# Mutating a minibinder against a 2'-5' RNA ligase family protein

The target is a 2'-5' RNA ligase family protein from Actinomycetes.

Target sequence: MRGDYGVARLTGAVMPTHGQTGLVIPVPAADALLASVGDRYPGTVREGLPAHVSLLYPFVVAAELDERVTTALNELFVEQLPIAVDFVECYRRGGFVALRPDPSDWLDELISKTRRRWPDVVPYEGVYGDVEPHLTVALRCSAETAVRIEQEVSAELPIWAELCEAWLLVFEGRWTLRGRFEFGDSAAS

Starting binder sequence: MSEKYKKLYEMLKKMGGDARTAIYVANQLYDAMPKEEKKELKKLLKNKDYKKASKLLIDFLERQ

Co-folded model of the target and the binder:
Amino acid sequence: MRGDYGVARLTGAVMPTHGQTGLVIPVPAADALLASVGDRYPGTVREGLPAHVSLLYPFVVAAELDERVTTALNELFVEQLPIAVDFVECYRRGGFVALRPDPSDWLDELISKTRRRWPDVVPYEGVYGDVEPHLTVALRCSAETAVRIEQEVSAELPIWAELCEAWLLVFEGRWTLRGRFEFGDSAAS
Amino acid sequence: MSEKYKKLYEMLKKMGGDARTAIYVANQLYDAMPKEEKKELKKLLKNKDYKKASKLLIDFLERQ
């Protein structure tokens, strides 16, 4: 168990296993950018996932997703306001290319709130000591390709985004949407 | 009114209908707002009614 859940590296994230879940914020404003990068640099953009910022990955395994977890997610997000960010900087680390949001403080706070609600869940990204919010553009590319992607993407920034919901994703051969949680929505009743 | 609240007030007076401004100030003030105004603010932001959201935020600040 523990060996398979070891530290995920920023540039070589562990491939998902059946029943893993993730909690993310979709960023539709960046979908076209990622599609363009994927067309120019095949194999660098994760397939089957829209542009997103991760809140907590991995999250609660699919076999343990029950009404208590869903209720807790609703309770968390009913108090969350929309967040407005500009993705202003593209940066790279080896074969990893990502966008940095500005301001980042409300995303930092939401990530912190999420972690405090599930303190026993150990996120892959937090283990690297880099917990800053980000939007992944490309993974596992050569250093030369990452430089080219960073340069081309930087020319298309900033991208403004209003972040309005969180998605619960489940991996079962591919990522699928299990639940949507609109910010500020008191959906119970 | 504190220096922070004065700055937020001036931002809203200048650019209150702007989505970025309304959302930014809303996040700064949310925890301090009364429960009923929190409910109204959430509704206005969900409906993207940034002018009304800004008016609500201005009214709150004027009571501080």

All structures and binding outcomes here are computed predictions, and none comes from an experiment.

## 1. Leu45Lys

Leu45Lys, in the binder's third helix, is predicted to be highly damaging compared with the starting design, which is the first reference. Leu45 rests against target Leu81 and Pro82, whereas the lysine variant cannot be placed reliably on the target. A charged group is probably costly to bury against this nonpolar loop surface. Leucine stays.

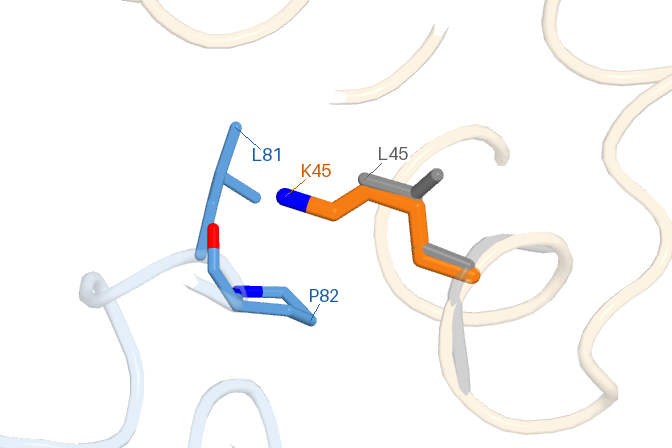
Leu45Lys laid onto the earlier design's pose, with the old side chain in gray, the new one in orange, and target Leu81 and Pro82 in blue. These views use one predicted model apiece and draw its polar contacts as dashes; the text follows the consensus of the predictions, so the two can differ.

## 2. Lys42Trp

With Lys42Trp, also in helix 3, the design is expected to be a much weaker binder. Lys42 forms a salt bridge with target Glu79, hydrogen-bonds to the backbone of Val78 and lies against Gly184. Tryptophan yields no trustworthy model of the complex. Its large, rigid ring may not fit between these target residues, and the mutation is dropped.

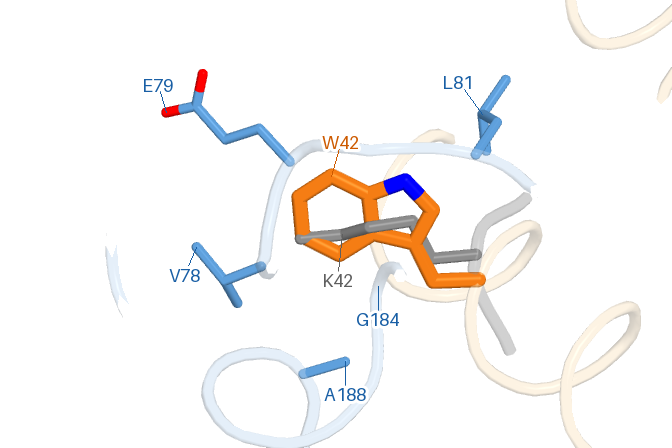
Lys42Trp with target Val78, Glu79, Leu81 and Gly184.

## 3. Tyr30Ile

Tyr30Ile, in helix 2, comes out far behind in the prediction. The tyrosine covers target Leu81 and hydrogen-bonds to target Glu79, and without it the binding arrangement is uncertain. Isoleucine is hydrophobic but shorter and has no hydroxyl, so it probably cannot serve both a nonpolar residue and a nearby acid. Tyr30 is retained.

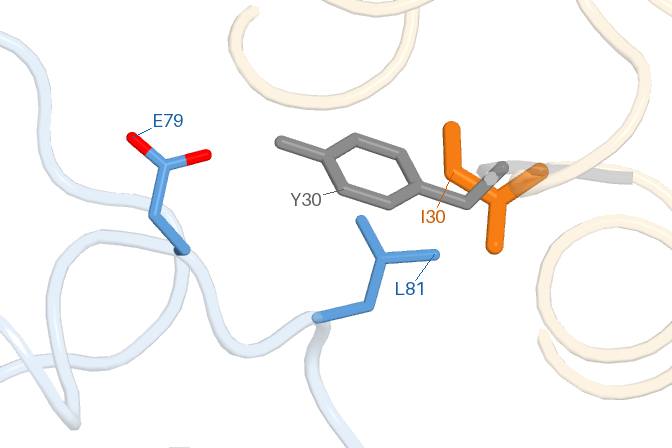
Tyr30Ile beside target Glu79 and Leu81.

## 4. Asn27His

Asn27His, in helix 2, is predicted to be advantageous. Like asparagine, histidine sits against target Leu81 and Trp106 and hydrogen-bonds to the backbone of Pro82. Elsewhere, binder Ile23 loses contact with target Ile83, and binder Leu45 with target Leu81.

These contacts alone do not explain the gain. One possibility is that the imidazole ring fills the space beside the target's leucine and tryptophan better than an amide does, while preserving the hydrogen bond. This variant becomes the reference.

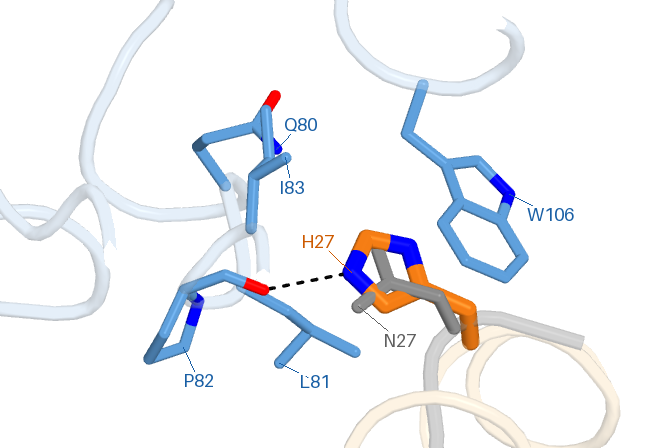
Asn27His among target Leu81, Pro82, Ile83 and Trp106.

## 5. Lys7Gln

Lys7Gln, in helix 1, is predicted to be tolerated, finishing about level with the new reference. Neither side chain makes lasting contact with the target, so removing this charge appears to matter little. With nothing gained, Lys7 stays.

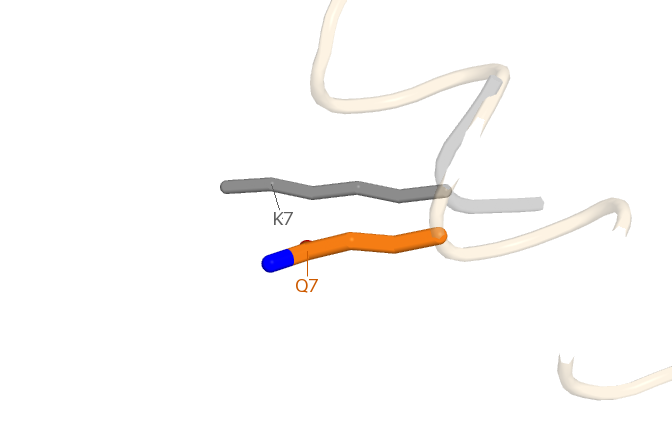
Lys7Gln, with no target residue near enough to be drawn.

## 6. Glu3Lys

The Glu3Lys variant, altered near the start of helix 1, is expected to be a weaker binder. Position 3 has no persistent partner on the target before or after, so contacts do not account for the loss. The charge reversal might disturb the helix, whose amino end generally favors acidic residues. It is not carried forward.

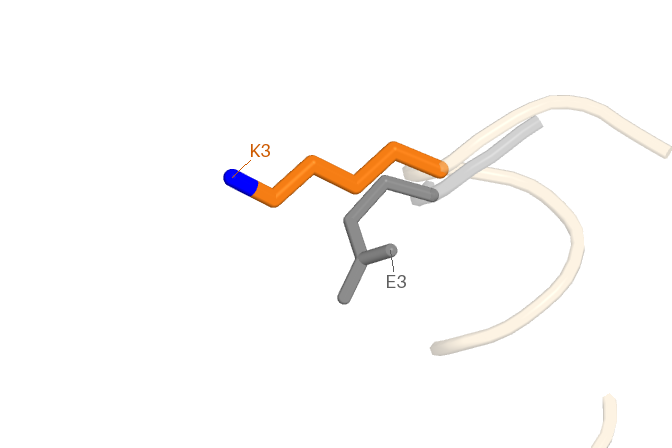
Glu3Lys, with no target residue within drawing range.

## 7. Lys48Asn

Lys48Asn, in the loop between binder helices 3 and 4, comes out far behind the reference in the prediction. Lys48 makes a salt bridge with target Glu162, which asparagine only grazes. The shorter, neutral side chain seems to lack the reach and charge that this acid calls for. The reference is unchanged.

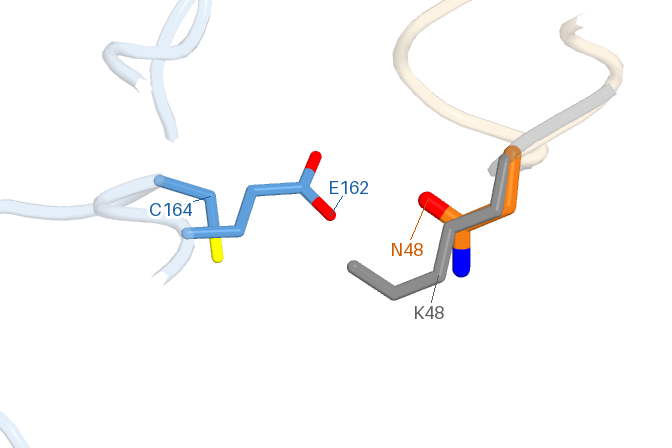
Lys48Asn near target Glu162 and Cys164.

## 8. Ala19Arg

Ala19Arg, in helix 2, is predicted to be severely damaging. The alanine methyl lies against target Trp160, while the arginine variant finds no dependable position on the target. A small side chain probably lets the helix approach the indole ring closely, leaving little room for a long, charged one. Ala19 is kept.

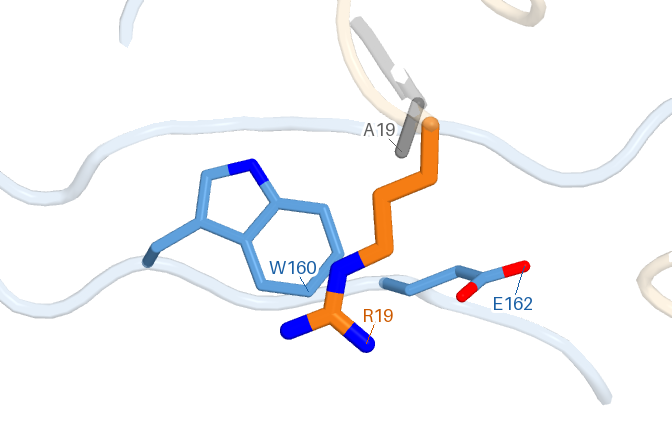
Ala19Arg next to target Trp160 and Glu162.

## 9. Lys46Tyr

Lys46Tyr, in helix 3, comes out roughly even in the prediction. Lysine's salt bridges with target Glu182 and Asp185 give way to a hydrogen bond with Glu182 and packing against Glu182, Gly184 and Asp185.

Other contacts shift too. Binder Ile23 regains target Ile83, but binder Tyr30 loses its hydrogen bond to target Glu79, and binder Lys42 lets go of the target's Val78 backbone and Gly184. The gains and losses plausibly cancel, and the reference keeps Lys46.

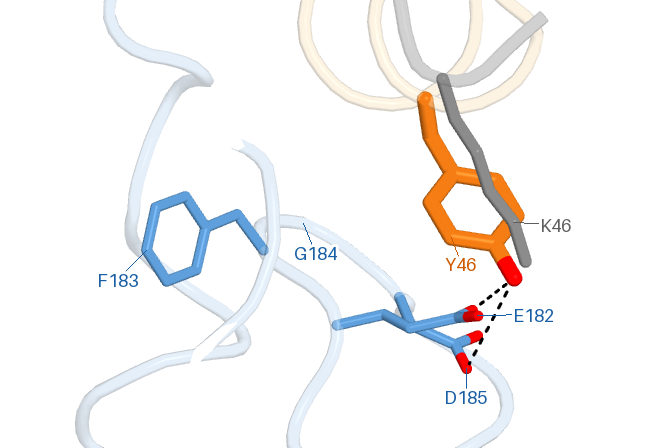
Lys46Tyr along target Glu182, Phe183, Gly184 and Asp185.

## 10. Lys48Leu

With Lys48Leu in the binder's loop, a much weaker binder is expected. Leucine cannot form the salt bridge to target Glu162, and no convincing complex emerges. Polar and nonpolar neutral replacements have now both fared badly, which suggests that the positive charge matters here. Lysine remains.

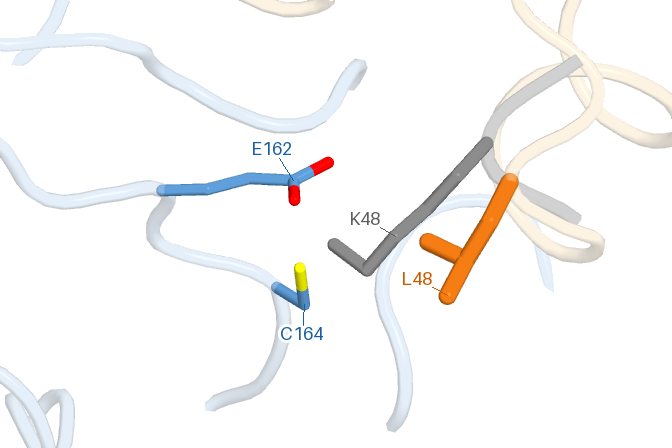
Lys48Leu with target Glu162 and Cys164.

## 11. Arg20Thr

Arg20Thr, in helix 2, is predicted to be very damaging. Arg20 pairs its charge with target Asp86 and leans on target Trp160, but the threonine variant's placement is too uncertain to read contacts from. A short, neutral side chain is unlikely to reproduce that combination, and the mutation is discarded.

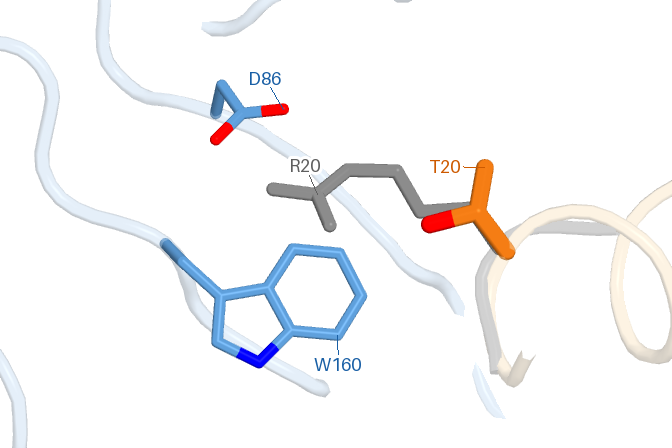
Arg20Thr laid onto the earlier design's pose, with target Asp86 and Trp160.

## 12. Lys42Leu

Lys42Leu, in helix 3, comes out ahead in the prediction. The salt bridge to target Glu79 and the hydrogen bond to the Val78 backbone disappear. Leucine instead nestles against target Glu79, Leu81 and Gly184, and binder Ala26 now touches Leu81 as well.

Better burial of target Leu81 probably outweighs the lost polar contacts, which must compete with water. Given the tryptophan result, size and shape seem to count alongside hydrophobicity. The variant becomes the reference, carrying Asn27His/Lys42Leu.

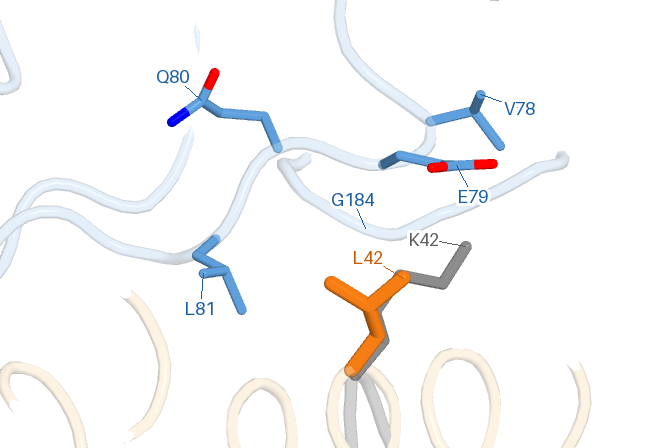
Lys42Leu among target Val78, Glu79, Leu81 and Gly184.

## 13. Ile23Ala

Ile23Ala, in helix 2, is expected to give a far weaker binder. In the reference, isoleucine spans target Pro82, Ala84 and Glu162, whereas alanine merely brushes Ala84 and Trp106. Binder Ala26 also loses target Leu81, and the hydrogen bond from binder Tyr30 moves from the side chain of target Glu79 to its backbone. Removing this bulk likely leaves a gap in the interface, so Ile23 stays.

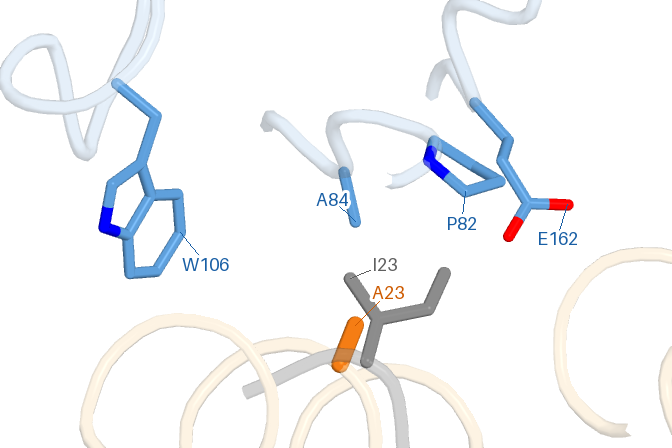
Ile23Ala with target Pro82, Ala84, Trp106 and Glu162.

## 14. Leu42Asn

Leu42Asn, in helix 3, is predicted to be strongly damaging. Asparagine still meets target Gly184, but no longer Glu79 or Leu81. Binder Ala26 also parts from target Leu81, and binder Tyr30 loses its hydrogen bond to target Glu79. Asparagine is broadly similar to leucine in shape, so the result points to the value of nonpolar packing, for which it offers none of lysine's compensating charge or reach. Leu42 is retained.

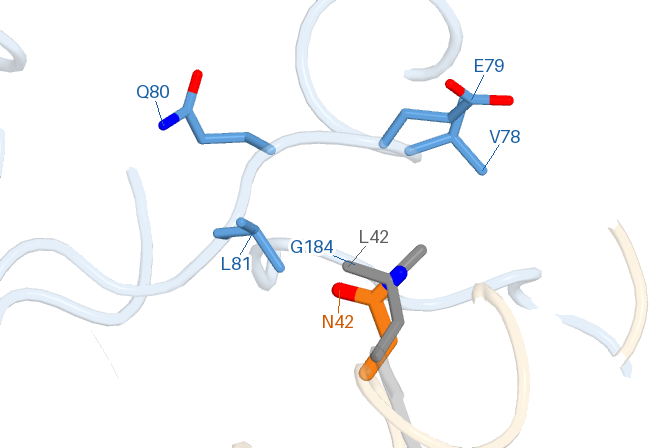
Leu42Asn beside target Val78, Glu79, Leu81 and Gly184.

## 15. Arg20Val

Arg20Val, in helix 2, comes out far behind in the prediction. Valine maintains contact with target Trp160 but cannot pair with target Asp86. Touching the tryptophan is apparently not enough at this position, and arginine stays.

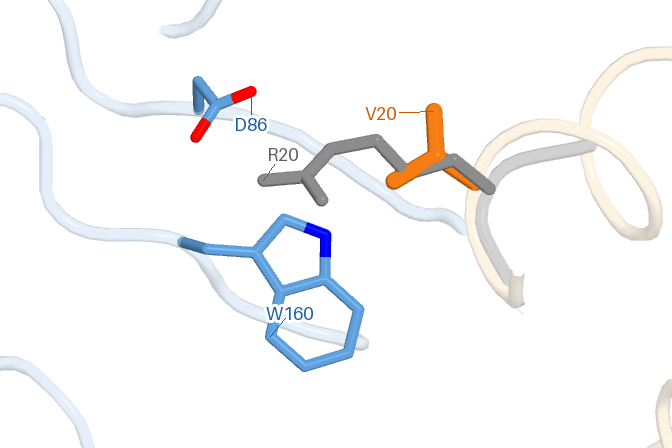
Arg20Val near target Asp86 and Trp160.

## 16. Arg20His

The Arg20His variant is expected to be a much weaker binder than the reference. Histidine both rests on target Trp160 and hydrogen-bonds to it, but the salt bridge with Asp86 is gone, as is the hydrogen bond between binder Tyr30 and target Glu79. Histidine is shorter than arginine and mostly uncharged at neutral pH. Together with threonine and valine, it suggests that reaching the target's aspartate with a positive charge is important. The mutation is not adopted.

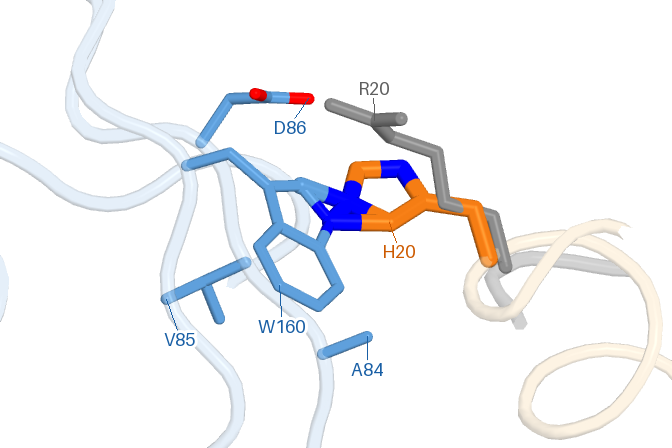
Arg20His with target Ala84, Val85, Asp86 and Trp160.

## The resulting design

The best design overall carries Asn27His/Lys42Leu. It comes out far ahead of the starting design in the prediction, and its interface is modelled with confidence.

Final binder sequence: MSEKYKKLYEMLKKMGGDARTAIYVAHQLYDAMPKEEKKELLKLLKNKDYKKASKLLIDFLERQ

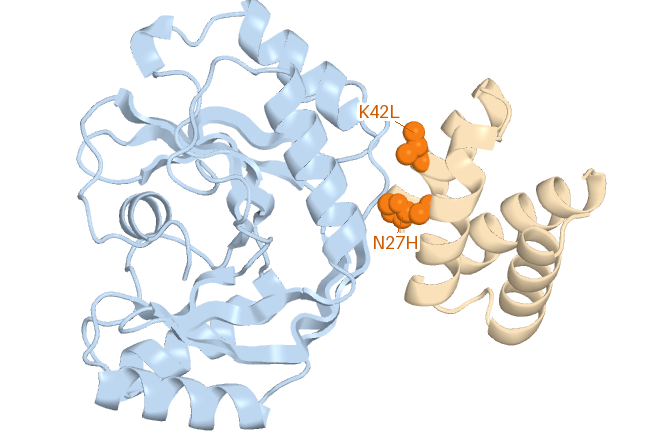
The whole final complex, with the target in pale blue, the binder in pale orange, and the Asn27His/Lys42Leu side chains as orange spheres.

## What this target wants from a binder

The predictions favor close packing by binder helices 2 and 3 over target Leu81, Pro82, Ala84 and Trp106. Medium-sized aliphatic side chains suit binder positions 23, 42 and 45, with binder Tyr24 and Ala26 adding contacts that were not tested by mutation. Rings that can also hydrogen-bond suit positions 27 and 30, where histidine engages the target's Pro82 backbone and tyrosine its Glu79.

Around this patch, the predictions favor long, positive side chains facing the target's acids: binder Arg20 for Asp86, and binder Lys48 for Glu162, which also accepts a hydrogen bond from binder Tyr50. A small residue appears to suit position 19, against target Trp160. Some salt bridges are replaceable, since position 46 tolerates tyrosine and position 42 does better with leucine, both of which add packing.

The predictions argue against lysine at 45, arginine at 19, tryptophan or asparagine at 42, shrinking Ile23 and exchanging Tyr30 for isoleucine. Away from the interface, reversing the charge of binder Glu3 is also disfavored. At positions 20 and 48, every replacement tried is predicted to weaken binding sharply, so those positive charges are best preserved.